A phenylalanine stands out on an edge strand of the chemotaxis protein CheX from a Desulfobacteraceae bacterium, an aromatic ring in a site otherwise rich in serine and glycine. Here a 63-residue minibinder is modelled against that site. All structures and outcomes below are computed predictions, and none has been checked by experiment.

Target: MAQVNMIDLREFIIKSMSEVFDMMLSMSLNVVDESSIIPLNGDKLMGSVSFAGKASGSINIHIGGNFAKTITAKMLGMTTDEIESNEEIHDVIGETSNMVGGSLKSRLCDSGFPCALSIPSVTSGGSFHVESKDWQFHEKILMENNNQFVIVEVFMKAST

Starting binder: MVFKVENLKEYKKLYSDLKKEDPELEVLQTIYLENKKGEYAIPYAALQTKDKEIIQIYVLDID

Structure prediction before any mutation:
Amino acid sequence: MAQVNMIDLREFIIKSMSEVFDMMLSMSLNVVDESSIIPLNGDKLMGSVSFAGKASGSINIHIGGNFAKTITAKMLGMTTDEIESNEEIHDVIGETSNMVGGSLKSRLCDSGFPCALSIPSVTSGGSFHVESKDWQFHEKILMENNNQFVIVEVFMKAST
Amino acid sequence: MVFKVENLKEYKKLYSDLKKEDPELEVLQTIYLENKKGEYAIPYAALQTKDKEIIQIYVLDID
Repeated sequence: MAQVNMIDLREFIIKSMSEVFDMMLSMSLNVVDESSIIPLNGDKLMGSVSFAGKASGSINIHIGGNFAKTITAKMLGMTTDEIESNEEIHDVIGETSNMVGGSLKSRLCDSGFPCALSIPSVTSGGSFHVESKDWQFHEKILMENNNQFVIVEVFMKAST
Repeated sequence: MVFKVENLKEYKKLYSDLKKEDPELEVLQTIYLENKKGEYAIPYAALQTKDKEIIQIYVLDID
């Protein structure tokens, strides 16, 4: 029987984020050892994917507007000046979140915790926060590429 | 399953109705957004049923 406390969720998250950003966006993400909070400047977006099954929870990718434009440009093969709408940005952040969620799901399944993903959700605004209750695991990891920052946050619990 | 509701009042009613039908319904996460009056709107929540299915609720009017 797989035990949820035997998985290294932080490692899974870092690998999932790094895999997607490297393979799909040609971006190397570095983990930042943060001794102080670096706020994401300007309007923020959050891509979110929930999962349910033997492991249940959510993965949330917090991105500042400028980095979201960079990600969108990379995904679509264009420059940031060529991006025509916020809808394109929201769509690409949703797809990026879905790919990261899929990578995390694969690692959870391989460790004995099969689960299914929700479709992605993208929220934008200047001030928001996430509430999750009764989680067993909570990871919040600051990562960067070329001094552009992303925060990945996962709330998770095992079922049964 | 995805639900779209008009406002926070309808969200609260939908959640209450879902919880009555499934007392084991669990909140996976709720997103809170601060509006211009300093009040919190809920643009989105994800829930888990007793059968490990995900319900997503979008609230369309968050201003």

The binder's second strand pairs with the target's edge from Ser127 to Glu131, beside that phenylalanine, Phe128, while its third and fourth strands lie across the neighboring sheet. Each round makes substitutions in the working design, the best binder so far, and is compared with it.

Q: Binder Ala46 only grazes the target's Ser50, while Gln48 rests on target Ala52 and hydrogen-bonds to Ser56. What do Ala46Pro and Gln48Glu do?

A: The variant ranks higher and becomes the working design. Pro46 packs against Ser50, and Glu48 keeps the glutamine's contacts while adding a salt bridge to target Lys157. Closer packing and complementary charge may both contribute.

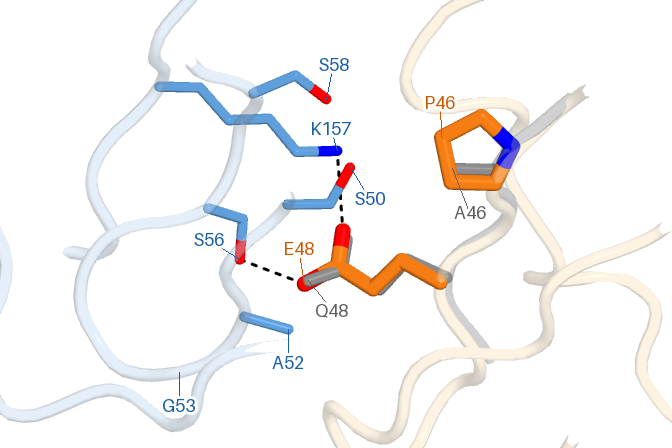
Gln48Glu and Ala46Pro near target Ser50, Ala52, Ser56 and Lys157, with old side chains gray, new ones orange and target residues blue. In every panel, a dashed line is a polar contact in that particular model; the text goes by what most predictions agree on, which may be fewer bonds.

Q: On the second strand, Ile31 touches the target's Met46 and Val130, and Leu33 leans on its Phe128. How do Ile31Val and Leu33Gln fare?

A: The predicted effect is positive, and both are carried forward. Val31 makes only faint contact, but Gln33 stays against Phe128 and hydrogen-bonds to the backbone of target Ser124 and Gly126. An amide can satisfy exposed backbone groups as leucine cannot, which is the likelier source of the gain.

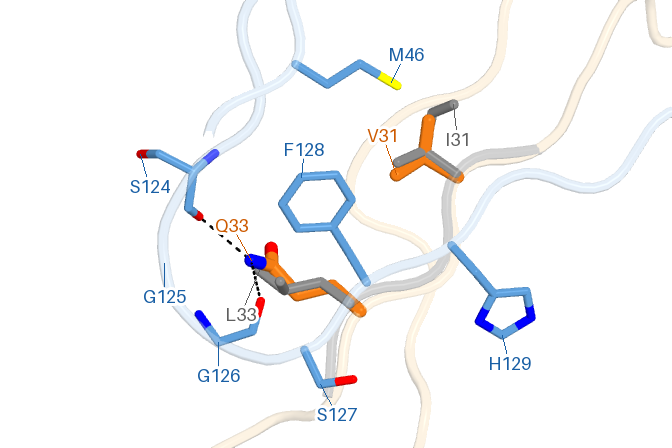
Leu33Gln and Ile31Val with target Met46, Ser124, Gly126 and Phe128.

Q: Glu6, in a binder loop, has no lasting target contact, and Tyr40 lies against target His129. What follows from Glu6Lys and Tyr40Phe?

A: The ranking is essentially unchanged, so the working design stays. Lys6 also makes no steady contact, and Phe40 still meets His129, suggesting that the hydroxyl is dispensable here.

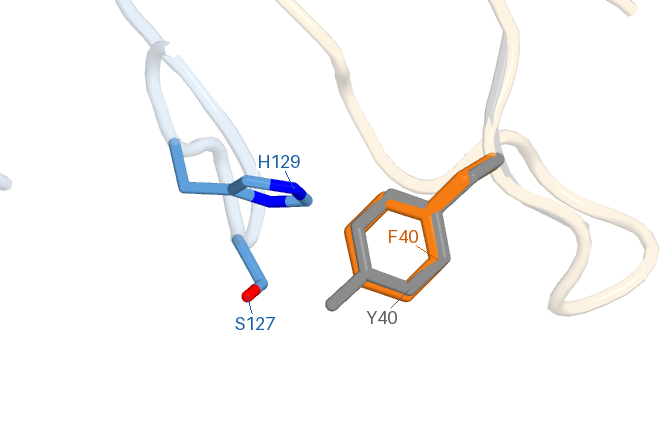
Tyr40Phe beside target Ser127 and His129.

Q: Gln33 bonds to the target's Ser124 and Gly126, and Glu48 pairs with its Lys157. What happens on reverting them with Gln33Leu and Glu48Gln?

A: This pair is disfavored by the calculation and dropped. Leu33 keeps the Phe128 contact and Gln48 keeps Ala52 and Ser56, but the loop hydrogen bonds and the salt bridge disappear. Either loss could be responsible.

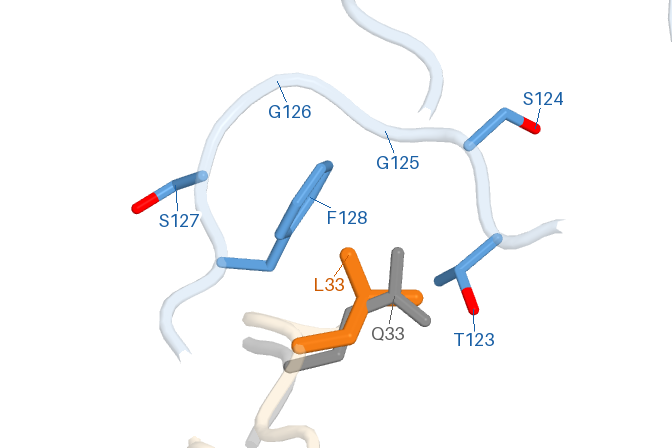
Gln33Leu with the target stretch from Thr123 to Phe128.

Q: Next to the loop-bound Gln33, Glu34 pairs backbone to backbone with target Ser127. What about Gln33Tyr with Glu34Asn?

A: The variant ranks lower and is set aside. Asn34 preserves the pairing, while Tyr33 merely brushes the loop and Phe128. The ring probably cannot stand in for the amide's hydrogen bonds.

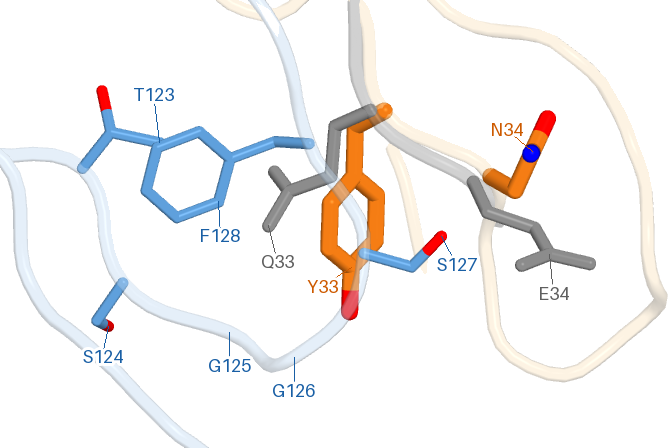
Gln33Tyr and Glu34Asn along target Thr123 to Phe128.

Q: Thr30 and Tyr32 make backbone hydrogen bonds to target Glu131 and His129, respectively, and the tyrosine lies over both. How do Thr30Ser and Tyr32Ile compare?

A: The calculation finds little difference, and neither is kept. The backbone bonds survive, and Ile32 covers the same residues, so an aromatic ring seems unnecessary there.

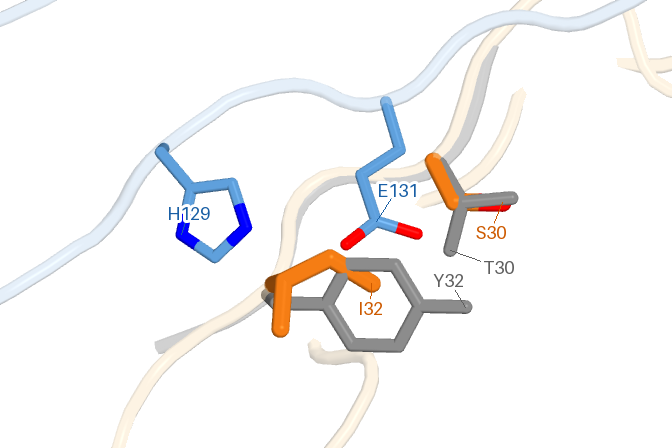
Tyr32Ile and Thr30Ser opposite target His129 and Glu131.

Q: Val31 lightly touches the target around Met46 and Val130, while Glu48 engages its Ala52, Ser56 and Lys157. What comes of Val31Ala and Glu48Tyr?

A: The result is far inferior by the score and is discarded. Ala31 remains marginal, and Tyr48 retains only the packing on Ala52. Losing the polar links to Ser56 and Lys157 plausibly matters, although the shrinkage at 31 may add to the cost.

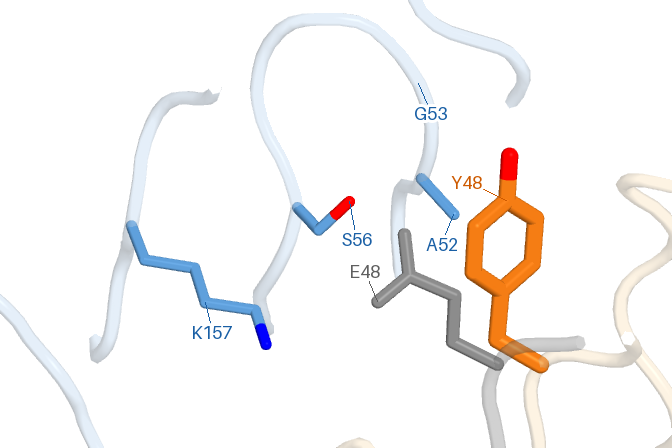
Glu48Tyr with target Ala52, Ser56 and Lys157.

Q: Gln33 holds the target's Ser124 loop, and Lys52, on the fourth strand, touches target Gly53 and hydrogen-bonds to Ser159. What is the effect of Gln33His and Lys52Val?

A: It is computed to be strongly unfavorable, and the working design stands. The binder shifts: His33 bonds to target Thr123 instead of the loop backbone, and Val52 settles on target Ala116 and Ser118. Binder Tyr40 and Tyr44 lose packing too, so the original side chains may help set the pose.

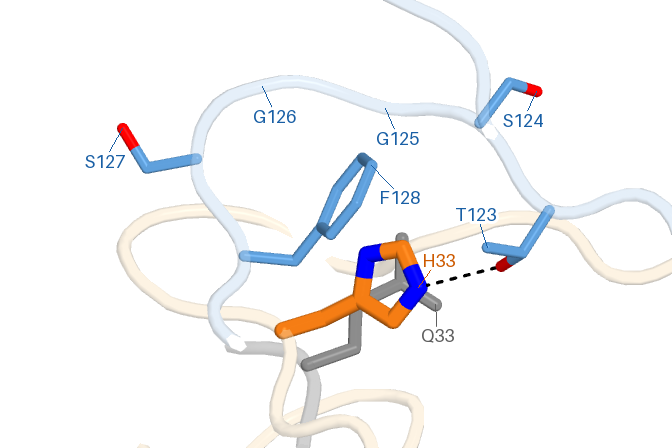
Gln33His against target Thr123, Ser124 and Phe128.

Q: Glu26, in a binder loop, forms a salt bridge with target Lys157, and Tyr32 covers target His129 and Glu131. Where do Glu26Trp and Tyr32His lead?

A: The variant ranks about level and is not adopted. Trp26 packs on target Ser56 and Lys157 and bonds to the backbone of Lys133, while His32 keeps the strand pairing and hydrogen-bonds to Glu131. Both Glu26's and Glu48's salt bridges vanish, so the new contacts may be compensating for them.

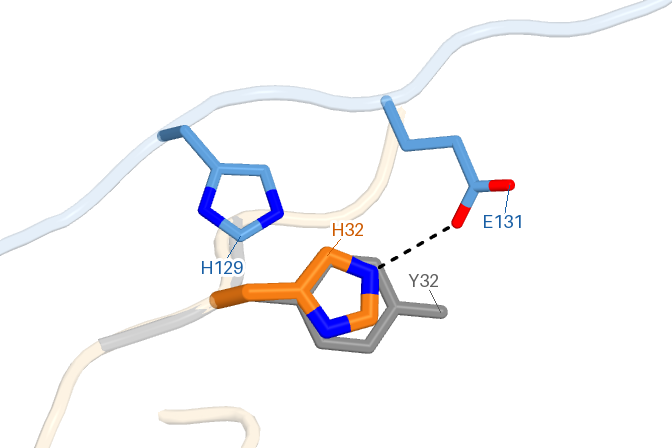
Tyr32His beside target His129 and Glu131.

Q: Tyr32 sits over the target's His129 and Glu131, and Gln33 reaches its Ser124 loop. How do Tyr32Gln and Gln33Met rank?

A: They rank lower and are left behind. Gln32 no longer packs on Glu131, Met33 touches Phe128 without hydrogen bonds, and binder Glu34 loses its backbone pairing with Ser127. This end of the strand appears to loosen.

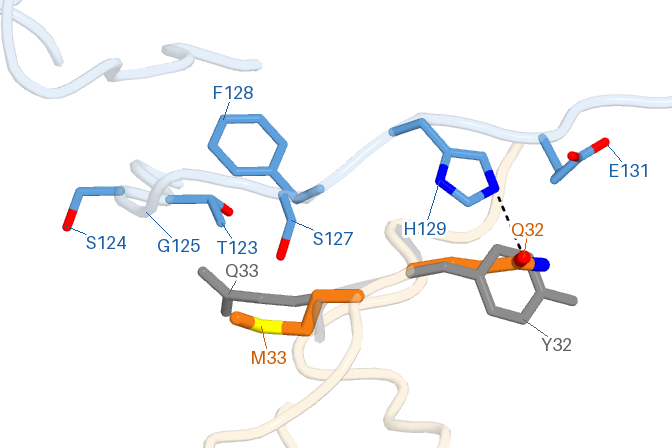
Tyr32Gln and Gln33Met with target Ser124, Phe128, His129 and Glu131.

Q: Neither Glu21, in the binder's helix, nor Pro43, in its third strand, steadily touches the target. What do Glu21Ala and Pro43Ser bring?

A: The calculation favors them, and both join the working design. The new residues make no steady contact either, yet Gln33 gains a bond to the backbone of target Gly125, and Glu34 and Tyr40 pack on target Ser127. The effect looks indirect. Alanine suits helices and proline often strains strands, so the binder's own fold may benefit.

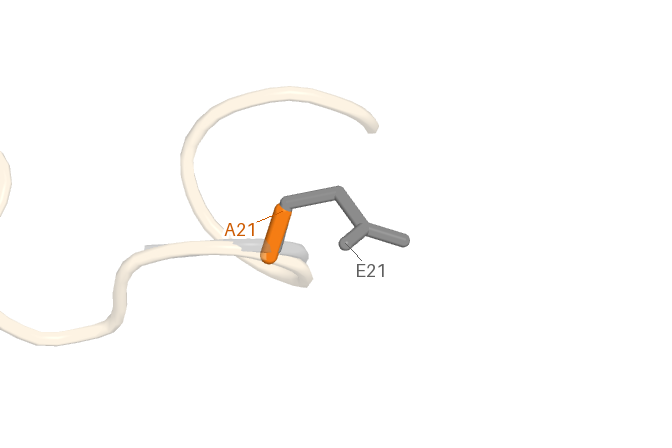
Glu21Ala, with no target residue near enough to be drawn.

Q: Tyr32 packs on target His129 and Glu131, and Glu48 reaches target Ala52, Ser56 and Lys157. What results from Tyr32Arg and Glu48Asp?

A: The predicted effect is strongly negative, so neither is retained. Arg32 keeps only its backbone bond, and Asp48 has no steady target contact. Aspartate carries the same charge as glutamate but is apparently too short, and the packing lost at 32 may compound the problem.

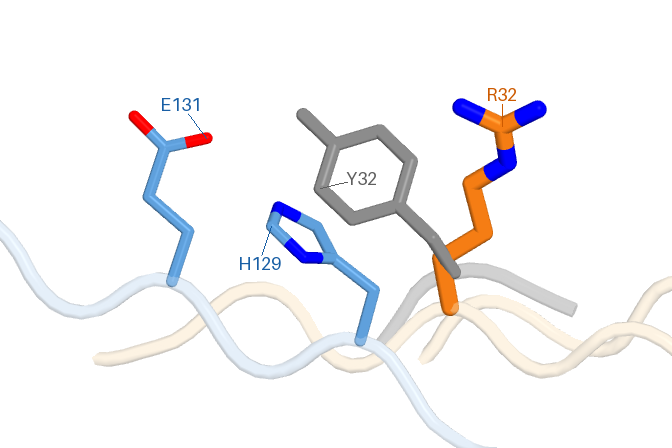
Tyr32Arg near target His129 and Glu131.

Q: Glu34 pairs with target Ser127, while Gln56, on the fourth strand, rests on target Ser118 and bonds to the backbone of Ile119. How do Glu34His and Gln56Met perform?

A: The variant is inferior by the score and goes no further. His34 touches Ser127 without the backbone bond, and Met56 only skims the target. Methionine is similar in size to glutamine but lacks the amide, which probably suits this exposed backbone.

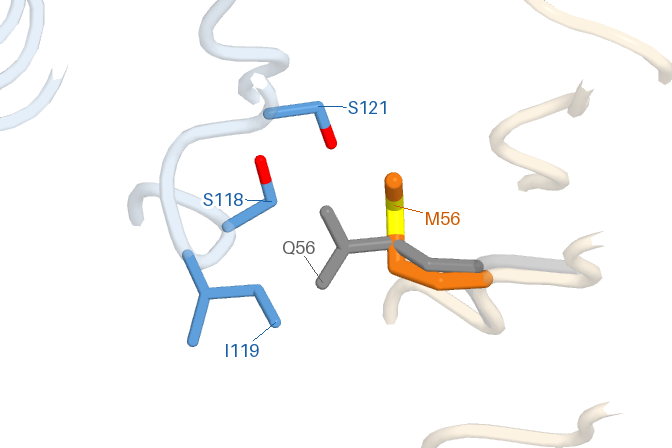
Gln56Met with target Ser118, Ile119 and Ser121.

Q: Glu34 lies along target Ser127, and Lys52 against target Ala52 and Gly53. What happens with Glu34Asn and Lys52Tyr?

A: The variant ranks far lower and is dropped. No reliable binding arrangement emerges, so contacts cannot explain the result. Asn34 kept its pairing earlier, which casts some suspicion on the bulky ring at 52.

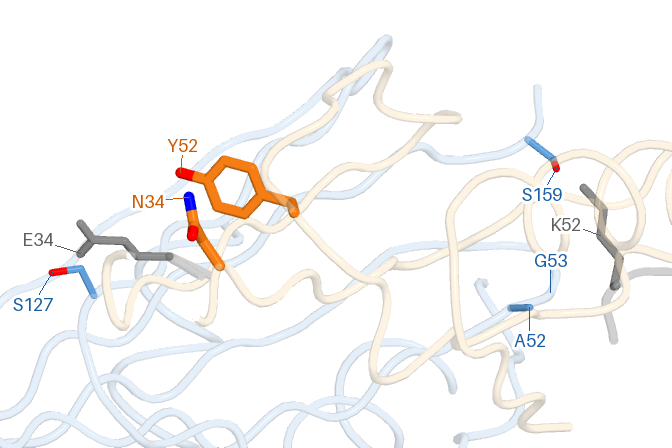
Lys52Tyr and Glu34Asn laid onto the earlier design's pose, with target Ala52, Gly53, Ser127 and Ser159.

Q: Gln33 bonds to the backbone of target Ser124 and Gly125, and Tyr58 both packs on and hydrogen-bonds to target Ser121. What of Gln33Met and Tyr58Asp?

A: The pair is computed to be unfavorable and is not kept. Met33 packs on target Thr123 and Phe128 without the loop bonds, Asp58 loses touch with the target, and binder Gln56 lets go of Ser118 and Ile119. Tyrosine's reach may help hold the fourth strand in place.

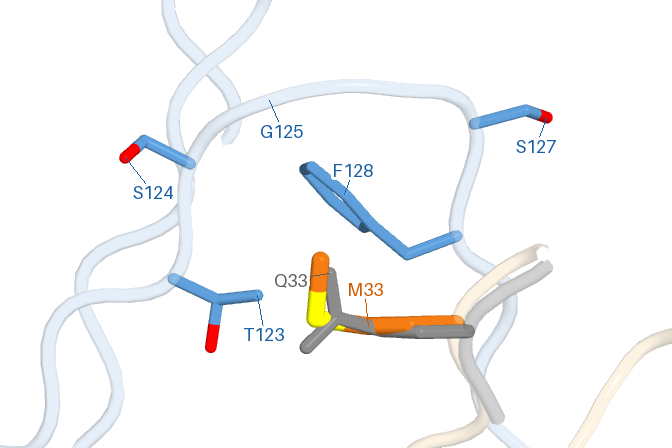
Gln33Met beside target Thr123, Ser124, Gly125 and Phe128.

Q: Glu26 pairs with target Lys157, and Tyr32 lies on target His129 and Glu131. How do Glu26Pro and Tyr32Leu turn out?

A: They are heavily disfavored by the calculation and discarded. The binder's placement is too uncertain to read contacts from. Since isoleucine was tolerated at 32 and tryptophan at 26, proline's restriction of the loop is a possible, unproven cause.

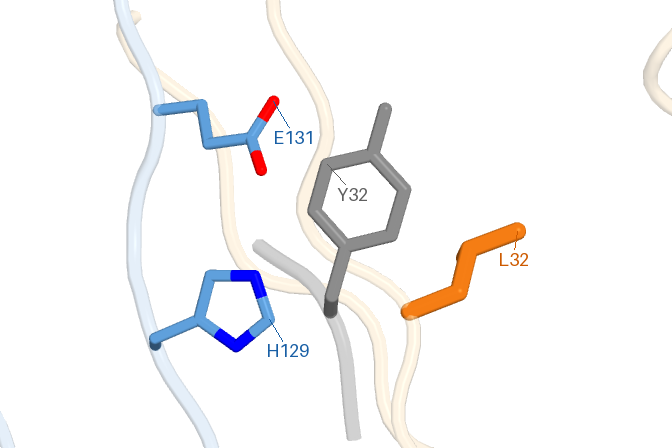
Tyr32Leu laid onto the earlier design's pose, with target His129 and Glu131.

The best design overall carries Glu21Ala, Ile31Val, Leu33Gln, Pro43Ser, Ala46Pro and Gln48Glu. It ranks far higher than the start, and its interface is predicted with confidence.

Final binder: MVFKVENLKEYKKLYSDLKKADPELEVLQTVYQENKKGEYAISYAPLETKDKEIIQIYVLDID

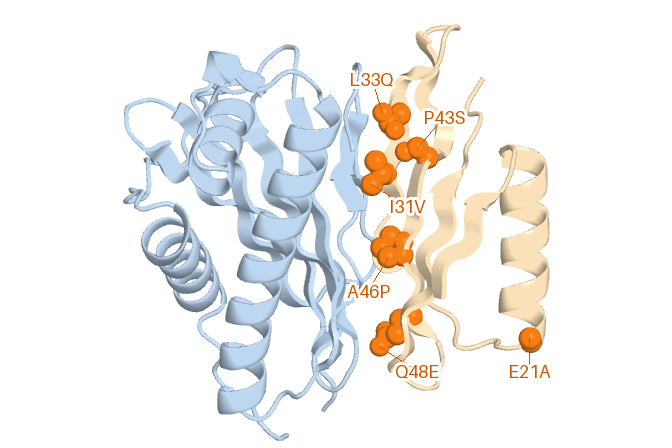
The final complex, with the target pale blue, the binder pale orange and side chains that differ from the start as orange spheres.

The predictions favor a binder that pairs positions 30, 32 and 34 with the target's edge strand and adds polar side chains of suitable reach. Substitutions came in pairs, so individual preferences are inferences. Glutamine is favored at 33, against target Phe128 and the neighboring loop backbone, and at 56, by the backbone of target Ile119. Glutamate suits 48, reaching target Ser56 and Lys157. Lys52 by target Gly53, Tyr58 on target Ser121 and Pro46 on target Ser50 are worth keeping, as are binder Gln29 and Ile54, which contact the sheet but were never varied.

Position 32 accepts tyrosine, isoleucine or histidine over target His129, and 40 accepts tyrosine or phenylalanine. The predictions weigh against replacing the amides at 33 and 56 with hydrophobic or aromatic groups, aspartate or tyrosine at 48, valine or tyrosine at 52, aspartate at 58 and, more tentatively, proline at 26.